Mutations in a nanobody modelled against a bacterial DUF1993 protein

A tyrosine flanked by a proline and a tryptophan sits in an aromatic-rich loop of the target, a bacterial DUF1993 domain-containing protein. This loop, a second loop and the neighbouring helices formed the site examined here. All structures and binding outcomes were computed, and none was tested by experiment.

Target sequence: MNRDIVAQFIKMLTNLDQCLAKAEAHAAAKKFNVENFFGDRLIVDMLPFSKQVLICCDSARAVVATASLSEPPVLGDDPKTMADLRAHVAKTLTYLQSKLDADFSQYASGHYYPYWAGGKGMDGHTCVHEYGIPNFYFHLTMTYALLRKAGVELGKGDYLGAINLQ

Starting nanobody (VHH) sequence: QVQLQESGGGLVQAGGSLRLSCAKSGRNVSVKAMGWFRQAPGKEREFVAAIEFDDGNTNYADSVKGRFTILRDKGMNTAYLQMNSLEPEDTAVYYCAARLSSFSGFGIYAFWGQGTQVTVSS

Structure prediction before any mutation:
Amino acid sequence: MNRDIVAQFIKMLTNLDQCLAKAEAHAAAKKFNVENFFGDRLIVDMLPFSKQVLICCDSARAVVATASLSEPPVLGDDPKTMADLRAHVAKTLTYLQSKLDADFSQYASGHYYPYWAGGKGMDGHTCVHEYGIPNFYFHLTMTYALLRKAGVELGKGDYLGAINLQ
Amino acid sequence: QVQLQESGGGLVQAGGSLRLSCAKSGRNVSVKAMGWFRQAPGKEREFVAAIEFDDGNTNYADSVKGRFTILRDKGMNTAYLQMNSLEPEDTAVYYCAARLSSFSGFGIYAFWGQGTQVTVSS
């Protein structure tokens, strides 16, 4: 865990925000309520679009808080609209930017106790590398996939964003 | 800032009882769950008990089932640990822990008190 992983989260969430802007433009062009995206699901038993975005953002914040041995931020919002989701992404980006120069050298030996694990714990390496980072990319990809399923004109380039070519 | 404060620790004879409390203060954020962990000298920290604030569901370590009871006061943002039939092996520093969101911190207890000493003499 290092500054580069935080920078990558920032890049990928910036790309996500741009995908959300394209979703808004798509709804306007096709003349439907943009809030129809909010509750959309890949399949009936998977979490809705709104939760995919929120868990993606939470995973990034939780990885960085855990890795910096700090308390996770409490954002205090309750997103109900697509605009609220974009605001939540923006708050998450602000937090991540504040942590670019944090000390990530001491987290791996920490011990953490998930409420769902029946009293069992996991070390900081497991929290960050086995759970948090994969969870971030899973929900990011689900967000992309749901927009693409709904007809938003996205490609791999919208997901990856600009790549430094030389 | 969120703070957790434990109280009610002390010295007790084997077979006796103590009641610990943990109060959350600071930012106006709802508690989702509180739990108790303990650490004896030279040992790893271990889970004792936890309670979900919304529905009151409890979970206990096998070593304390039937002897310890966890309770909550939702309005006071407080959890209590009633410890009965105490034995010398219950001697430890007892830490309160809290979870403030279902989605925050991978569902871990991210907020911790400073601990309160419980000593059980034989």
């Amino acid at each position: 865990m290092n500054r580069d992983i935080v920078a990558q989260f920032i890049k990928m969430l910036t790309n996500l925000d741009q995908c959300l802007a394209k979703a808004e433009a798509h709804a306007a062009a096709k003349k439907f309520n943009v809030e129809n995206f909010f509750g959309d699901r890949l399949i009936v038993d998977m979490l809705p679009f709104s939760k995919q975005v929120l868990i993606c953002c939470d995973s990034a914040r939780a990885v960085v808080a855990t890795a910096s041995l700090s308390e996770p931020p409490v954002l205090g919002d309750d997103p109900k609209t697509m605009a609220d989701l974009r605001a939540h992404v923006a708050k998450t980006l602000t937090y991540l930017q504040s942590k670019l120069d944090a000390d990530f050298s001491q987290y791996a030996s920490g011990h953490y106790y998930p409420y769902w694990a029946g009293g069992k714990g996991m070390d900081g390496h497991t929290c960050v590398h086995e759970y948090g980072i994969p969870n971030f990319y899973f929900h990011l990809t689900m967000t992309y996939a749901l927009l693409r399923k709904a007809g938003v004109e996205l490609g791999k380039g919208d997901y990856l964003g600009a790549i430094n070519l030389q | 800032q969120v703070q957790l404060q434990e109280s009610g620790g002390g010295l007790v004879q084997a077979g006796g009882s103590l009641r610990l409390s943990c109060a959350k203060s600071g930012r106006n954020v709802s508690v989702k769950a509180m739990g108790w962990f303990r650490q004896a000298p030279g040992k790893e920290r271990e889970f004792v008990a936890a309670i979900e604030f919304d529905d009151g569901n409890t979970n206990y370590a096998d070593s304390v089932k039937g002897r310890f009871t966890i309770l909550r006061d939702k309005g006071m943002n407080t959890a209590y640990l009633q410890m009965n039939s105490l034995e010398p092996e219950d001697t430890a520093v007892y830490y309160c822990a809290a979870r403030l969101s279902s989605f925050s911190g991978f569902g871990i207890y991210a907020f911790w008190g400073q601990g309160t000493q419980v000593t059980v003499s034989s």

Residues are numbered sequentially along each chain, not by an antibody scheme. Every mutation lay in the nanobody's third binding loop, CDR3. Each variant was made from and compared with the baseline, the best design up to that point. The starting design had no reliable pose on the target.

1. Tyr109Pro changed a residue with no assignable contacts. The variant scored below the baseline and was dropped. It too lacked a reliable pose, so contacts could not explain the difference.

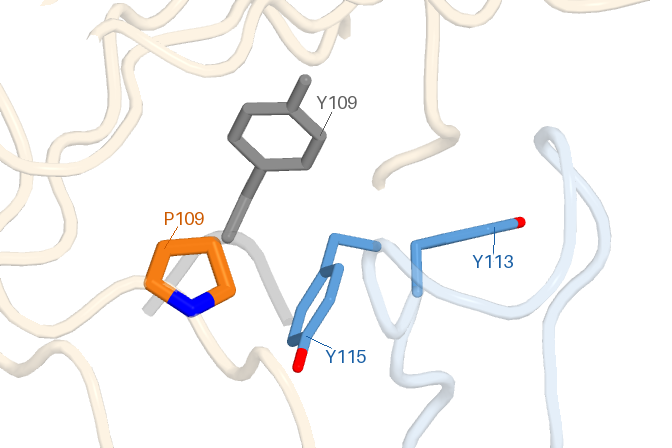
Tyr109Pro near target Tyr113 and Tyr115, with the old side chain in gray, the new one in orange and target residues in blue. Throughout, dashed lines are the polar contacts of just the one model drawn; a bond that most other predictions lack is treated as absent in the text.

2. Ser102Glu was also made in the starting design, where the serine's partners were unknown. The variant was a better predicted binder and became the baseline. A defined pose emerged, with Glu102 lying against target Val74 and Leu75 and hydrogen-bonding to the backbone of Leu75 and Gly76. The longer side chain probably anchored CDR3 to this loop, despite the like charge of target Asp77 nearby.

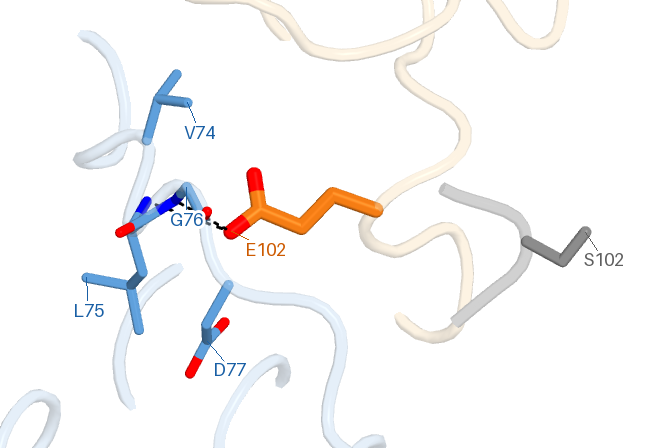
Ser102Glu with target Val74, Leu75, Gly76 and Asp77, the old binder overlaid on the new pose.

3. Gly107Thr added a branched side chain where glycine had made a backbone-to-backbone hydrogen bond with target Tyr115. Predicted binding was far worse, and the mutation was discarded. The model no longer placed the nanobody with confidence. Threonine may have crowded this close approach or disfavoured a backbone shape open to glycine.

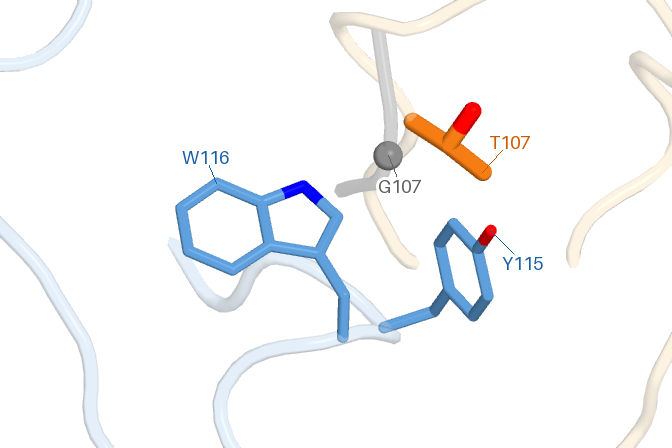
Gly107Thr with target Tyr115 and Trp116.

4. Gly105Asp replaced a glycine whose backbone hydrogen-bonded to target Asp58. The variant scored above the baseline and replaced it. Asp105 formed a salt bridge with target Lys51 and rested on Ile55. Nanobody Glu102 gained a salt bridge with target Arg61, while Phe103 reached Pro73 and took over from Phe106 in making a backbone hydrogen bond to Asp58. Phe106 also left target Val63 and Cys127. The new charge pairs plausibly outweighed these losses.

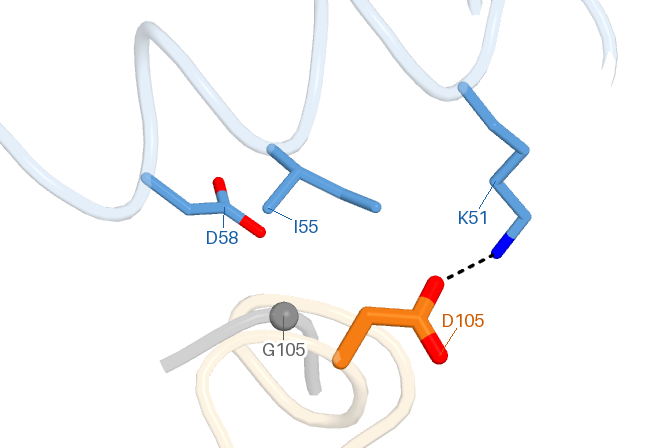
Gly105Asp with target Lys51, Ile55 and Asp58.

5. Glu102Thr and Phe111Leu were made together. The glutamate had held target Arg61 and the Val74–Gly76 stretch, and the phenylalanine had touched Val74. By the model, this variant was far less likely to bind, and it was set aside. No dependable pose remained. Shortening both side chains may have released that target loop, but their effects could not be separated.

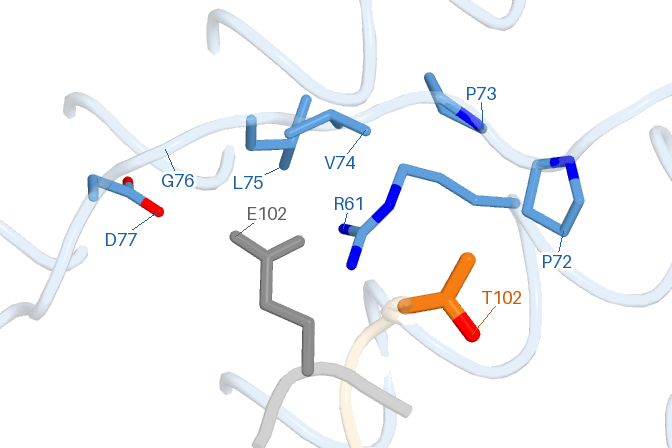
Glu102Thr with target Arg61 and the loop from Pro72 to Asp77.

6. Gly107Ser and Ile108Leu altered the glycine bonded to target Tyr115 and an isoleucine lying against Tyr112 and Tyr113. The pair was predicted to bind worse and was not kept. Ser107 preserved the backbone bond, packed against Tyr115 and added hydrogen bonds to target Trp116 and Tyr131, while Leu108 met Tyr112 and Pro114. Nanobody Phe106 gained target Asp58, but Phe103 lost its bond to Asp58 and its packing on Arg61 and Ala62. The local gains may have come at the cost of shifting CDR3 on the helix.

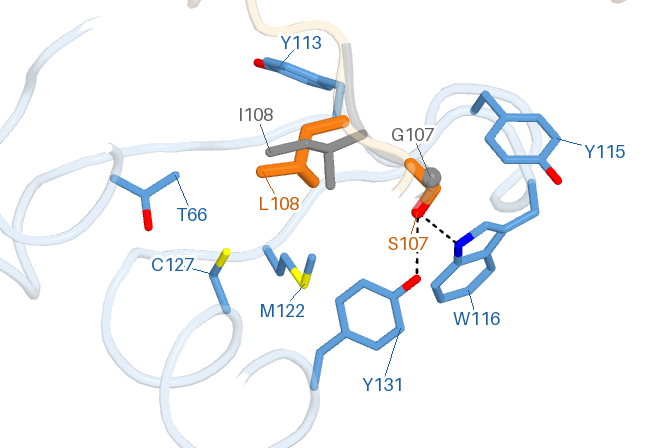
Gly107Ser and Ile108Leu with target residues including Tyr113, Tyr115, Trp116 and Tyr131.

7. Ala110Leu enlarged a side chain that touched target Pro72. The result was a far better predicted binder, adopted as the baseline. Leu110 spanned target Pro72 and Ala62, probably filling a hydrophobic space between loop and helix that alanine had left open. Nanobody Gln1 gained hydrogen bonds to the backbone of target Pro72 and Val74, and Arg27 in CDR1 reached Leu75, although Phe103 lost Pro73.

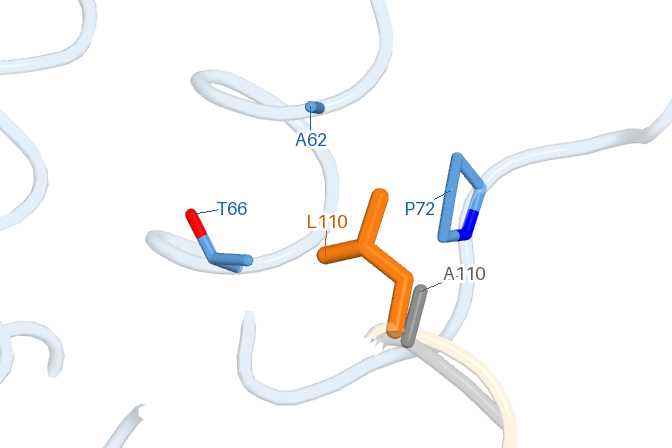
Ala110Leu with target Ala62, Thr66 and Pro72.

8. Leu100Ala and Phe106Trp were combined. The leucine had only grazed target Val74, whereas the phenylalanine lay against Ser59, Ala62, Tyr131 and Gly132, its backbone bonded to Tyr131. The variant scored below the baseline and was dropped. Trp106 kept those contacts and added Val63, but Ala100 made no persistent contact, and nanobody Val2 and Arg27 lost Val74. Either the leucine had supported those residues or the larger ring displaced the nanobody; neither possibility was tested alone.

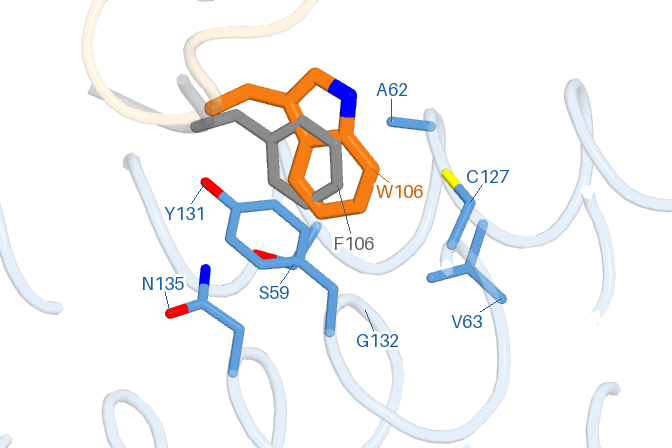
Phe106Trp with target residues including Ser59, Ala62, Val63, Tyr131 and Gly132.

9. Glu102Ser restored the original serine. The glutamate had paired with target Arg61 and bound the Val74–Gly76 stretch, while sitting near the acidic Asp58 and Asp77. The reversion was a poorer predicted binder, so glutamate stayed. Ser102 merely brushed Asp58, Arg61 and Val74. Nanobody Gln1 and Phe103 also lost target Val74, and Trp112 lost its backbone bond to Glu71. The salt bridge and loop hydrogen bonds were apparently worth more than any relief of charge repulsion.

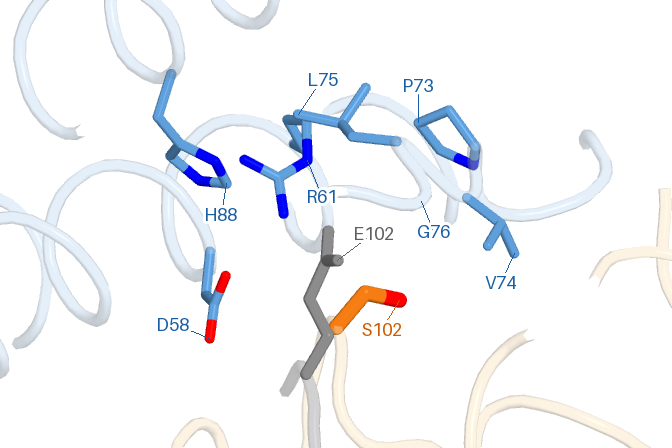
Glu102Ser with target residues including Asp58, Arg61, Val74, Leu75 and Gly76.

10. Glu102Asp shortened the partner of target Arg61, and Gly107Ile replaced the glycine bonded to Tyr115. The variant scored far below the baseline and was discarded. Asp102 held no stable contact. Ile107 lay against target Asp58, Ser59 and Tyr131, with its backbone bonded to Tyr131 instead of Tyr115. Nanobody Phe103 lost target Val74, and Phe106 lost Gly132. Aspartate may have been too short, or isoleucine may have pushed CDR3 out of position.

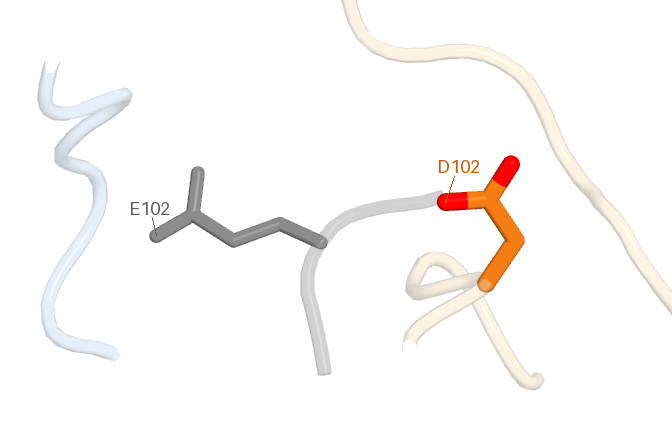
Glu102Asp, with the old binder overlaid on the new pose and no target residue near enough to draw.

11. Glu102Gly removed the side chain linking target Arg61 to the Val74–Gly76 stretch. With it, Tyr109Phe changed a residue that packed against target Tyr113 and Tyr115 and paired with the Tyr113 backbone. Predicted binding was much worse, and neither mutation was retained. Gly102 only skimmed the target loop, and nanobody Gln1 and Arg27 lost hydrogen bonds to it. Phe109 kept the backbone bond and Tyr115, but no longer packed against Tyr113. Losing glutamate probably contributed, although the missing hydroxyl could also have mattered.

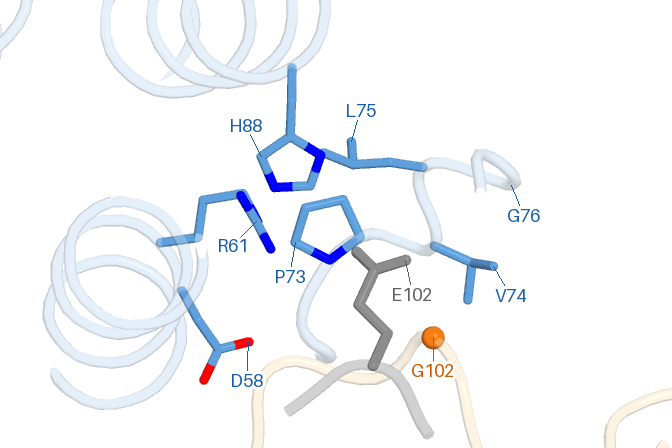
Glu102Gly with target residues including Arg61, Pro73, Val74 and Leu75.

12. Phe103Asn replaced a ring nestled among target Asp58, Arg61, Ala62, Pro72 and Val74, at a position whose backbone bonded to Asp58. By the model, the variant was less likely to bind, and the baseline stood. Asn103 touched Pro72 and hydrogen-bonded to Arg61 and the Pro73 backbone. Nanobody Val2 and Arg27 lost packing on that loop, Phe106 gained target Val63, and Asp105 came near the like-charged Asp58. The new polar bonds seemingly could not replace the ring's broad packing.

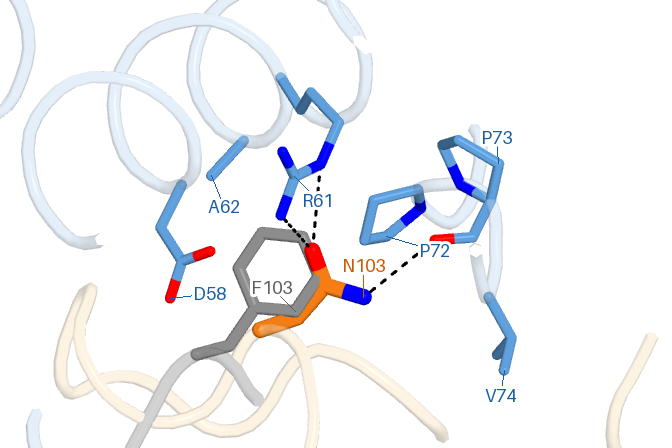
Phe103Asn with target Asp58, Arg61, Ala62, Pro72, Pro73 and Val74.

13. Tyr109Lys put a flexible, charged side chain in place of the ring lying against target Tyr113 and Tyr115. The variant was a far poorer predicted binder and was dropped. Its pose could not be determined with confidence. Lysine could in principle have kept the backbone bond to Tyr113, so lost aromatic packing or a poorly accommodated charge was the likelier cause.

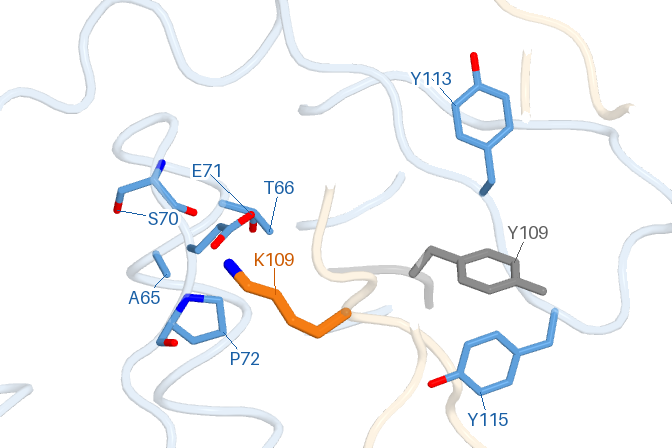
Tyr109Lys overlaid on the earlier design's pose, with target residues including Glu71, Pro72, Tyr113 and Tyr115.

14. Phe103Ser placed a small polar residue where the ring had bridged the target's Asp58–Ala62 helical segment and Pro72 and Val74. It scored below the baseline and was not carried forward. Ser103 touched only target Leu54. Nanobody Phe106 gained a backbone bond to target Asp58, but Glu102 moved away from Asp58 and lost its salt bridge with Arg61. As with asparagine, the result suggested that this position needed a large nonpolar surface.

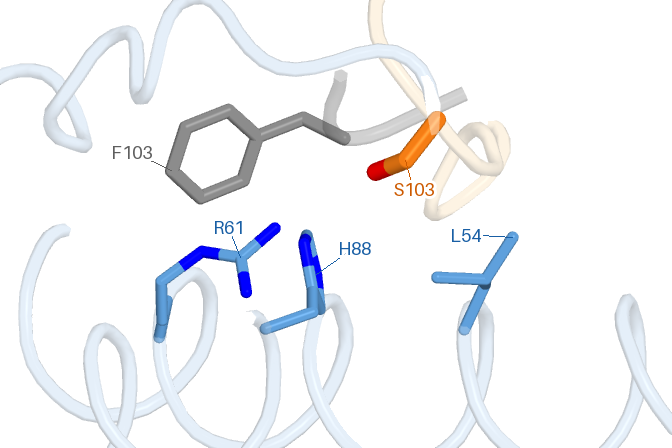
Phe103Ser with target Leu54, Arg61 and His88, the old binder overlaid on the new pose.

15. Gly107Trp and Phe111Ile changed the glycine bonded to target Tyr115 and a ring resting on Glu71, Pro72 and Val74. The variant was predicted to bind far worse and was discarded. No reliable pose was found. Crowding by tryptophan would fit the earlier results at position 107, but the loss of Phe111 may have contributed.

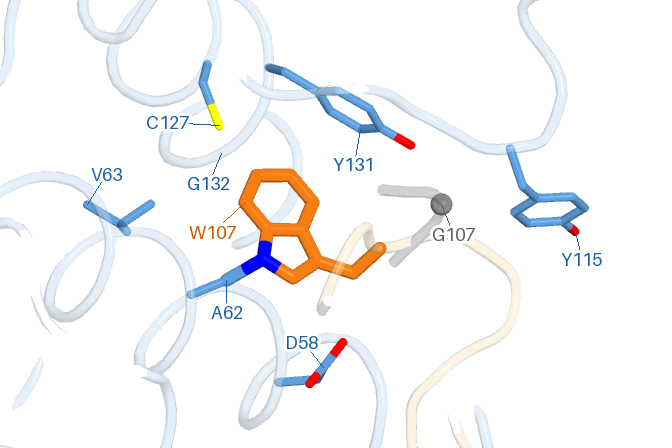
Gly107Trp with target residues including Asp58, Ala62, Tyr115 and Tyr131.

16. Arg99Val and Ile108Val shortened an arginine that touched target Tyr115 and an isoleucine that by then lay against Met122 and Tyr131. The variant scored above the baseline, and both mutations were kept. Val99 still met Tyr115, and Val108 lay against Tyr112. Nanobody Lys32, Ala33 and Glu52 newly packed around Tyr115. In exchange, nanobody Arg45 lost target Tyr113, Phe103 its bond to Asp58, and Asp105 its salt bridge with Lys51. The smaller side chains may have let Tyr115 settle against CDR1 and CDR2, but neither mutation could be credited alone.

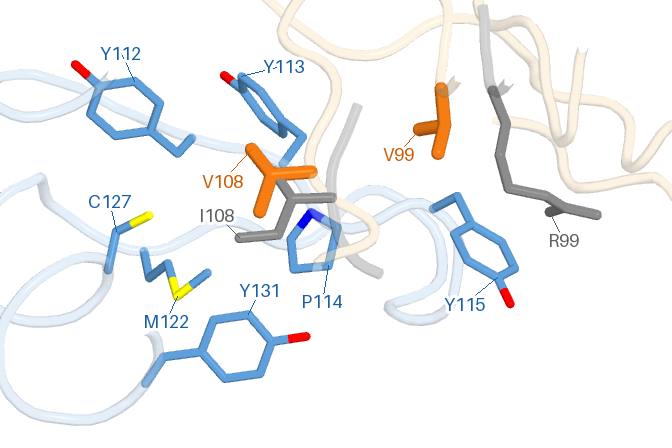
Arg99Val and Ile108Val with target residues including Tyr112, Tyr115, Met122 and Tyr131.

Variant 16 was the best design overall, carrying Arg99Val, Ser102Glu, Gly105Asp, Ile108Val and Ala110Leu. It was predicted to bind far better than the starting nanobody, with a confidently modelled interface.

Final sequence: QVQLQESGGGLVQAGGSLRLSCAKSGRNVSVKAMGWFRQAPGKEREFVAAIEFDDGNTNYADSVKGRFTILRDKGMNTAYLQMNSLEPEDTAVYYCAAVLSEFSDFGVYLFWGQGTQVTVSS

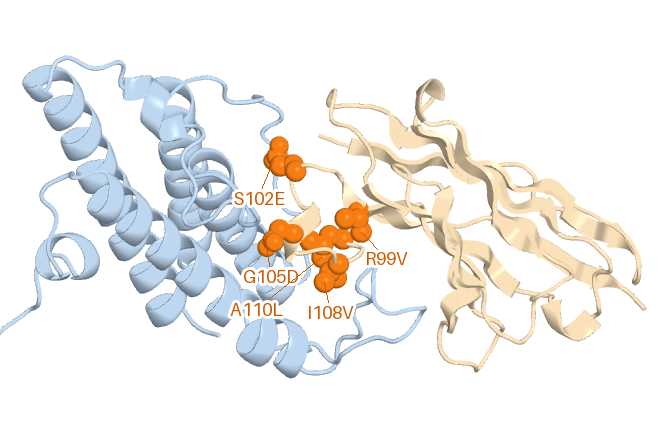
The final complex, with the target in pale blue, the nanobody in pale orange and side chains that differ from the start as orange spheres.

The predictions favoured a CDR3 that joined both target loops to the helices. On one side, this called for a long acidic side chain, Glu102, reaching target Arg61 and the Leu75–Gly76 backbone. Beside it, hydrophobic Phe103 and Leu110 filled the space between target Ala62 and Pro72, with Phe111 on the same loop. Nanobody Phe106 covered target Ala62, Cys127 and Tyr131. Aspartate was preferred to glycine at 105, where it finally touched target Ile55 and hydrogen-bonded to Asn135, the Lys51 salt bridge having proved dispensable.

At the target's aromatic loop, the model favoured Gly107 and Tyr109, whose backbones paired with Tyr115 and Tyr113, along with valines at 99 and 108, tested only together. It disfavoured shorter residues at 102, small polar residues at 103, lysine or proline at 109, and every variant with a side chain at 107. For several of these, including all but threonine at 107, the evidence came from paired mutations.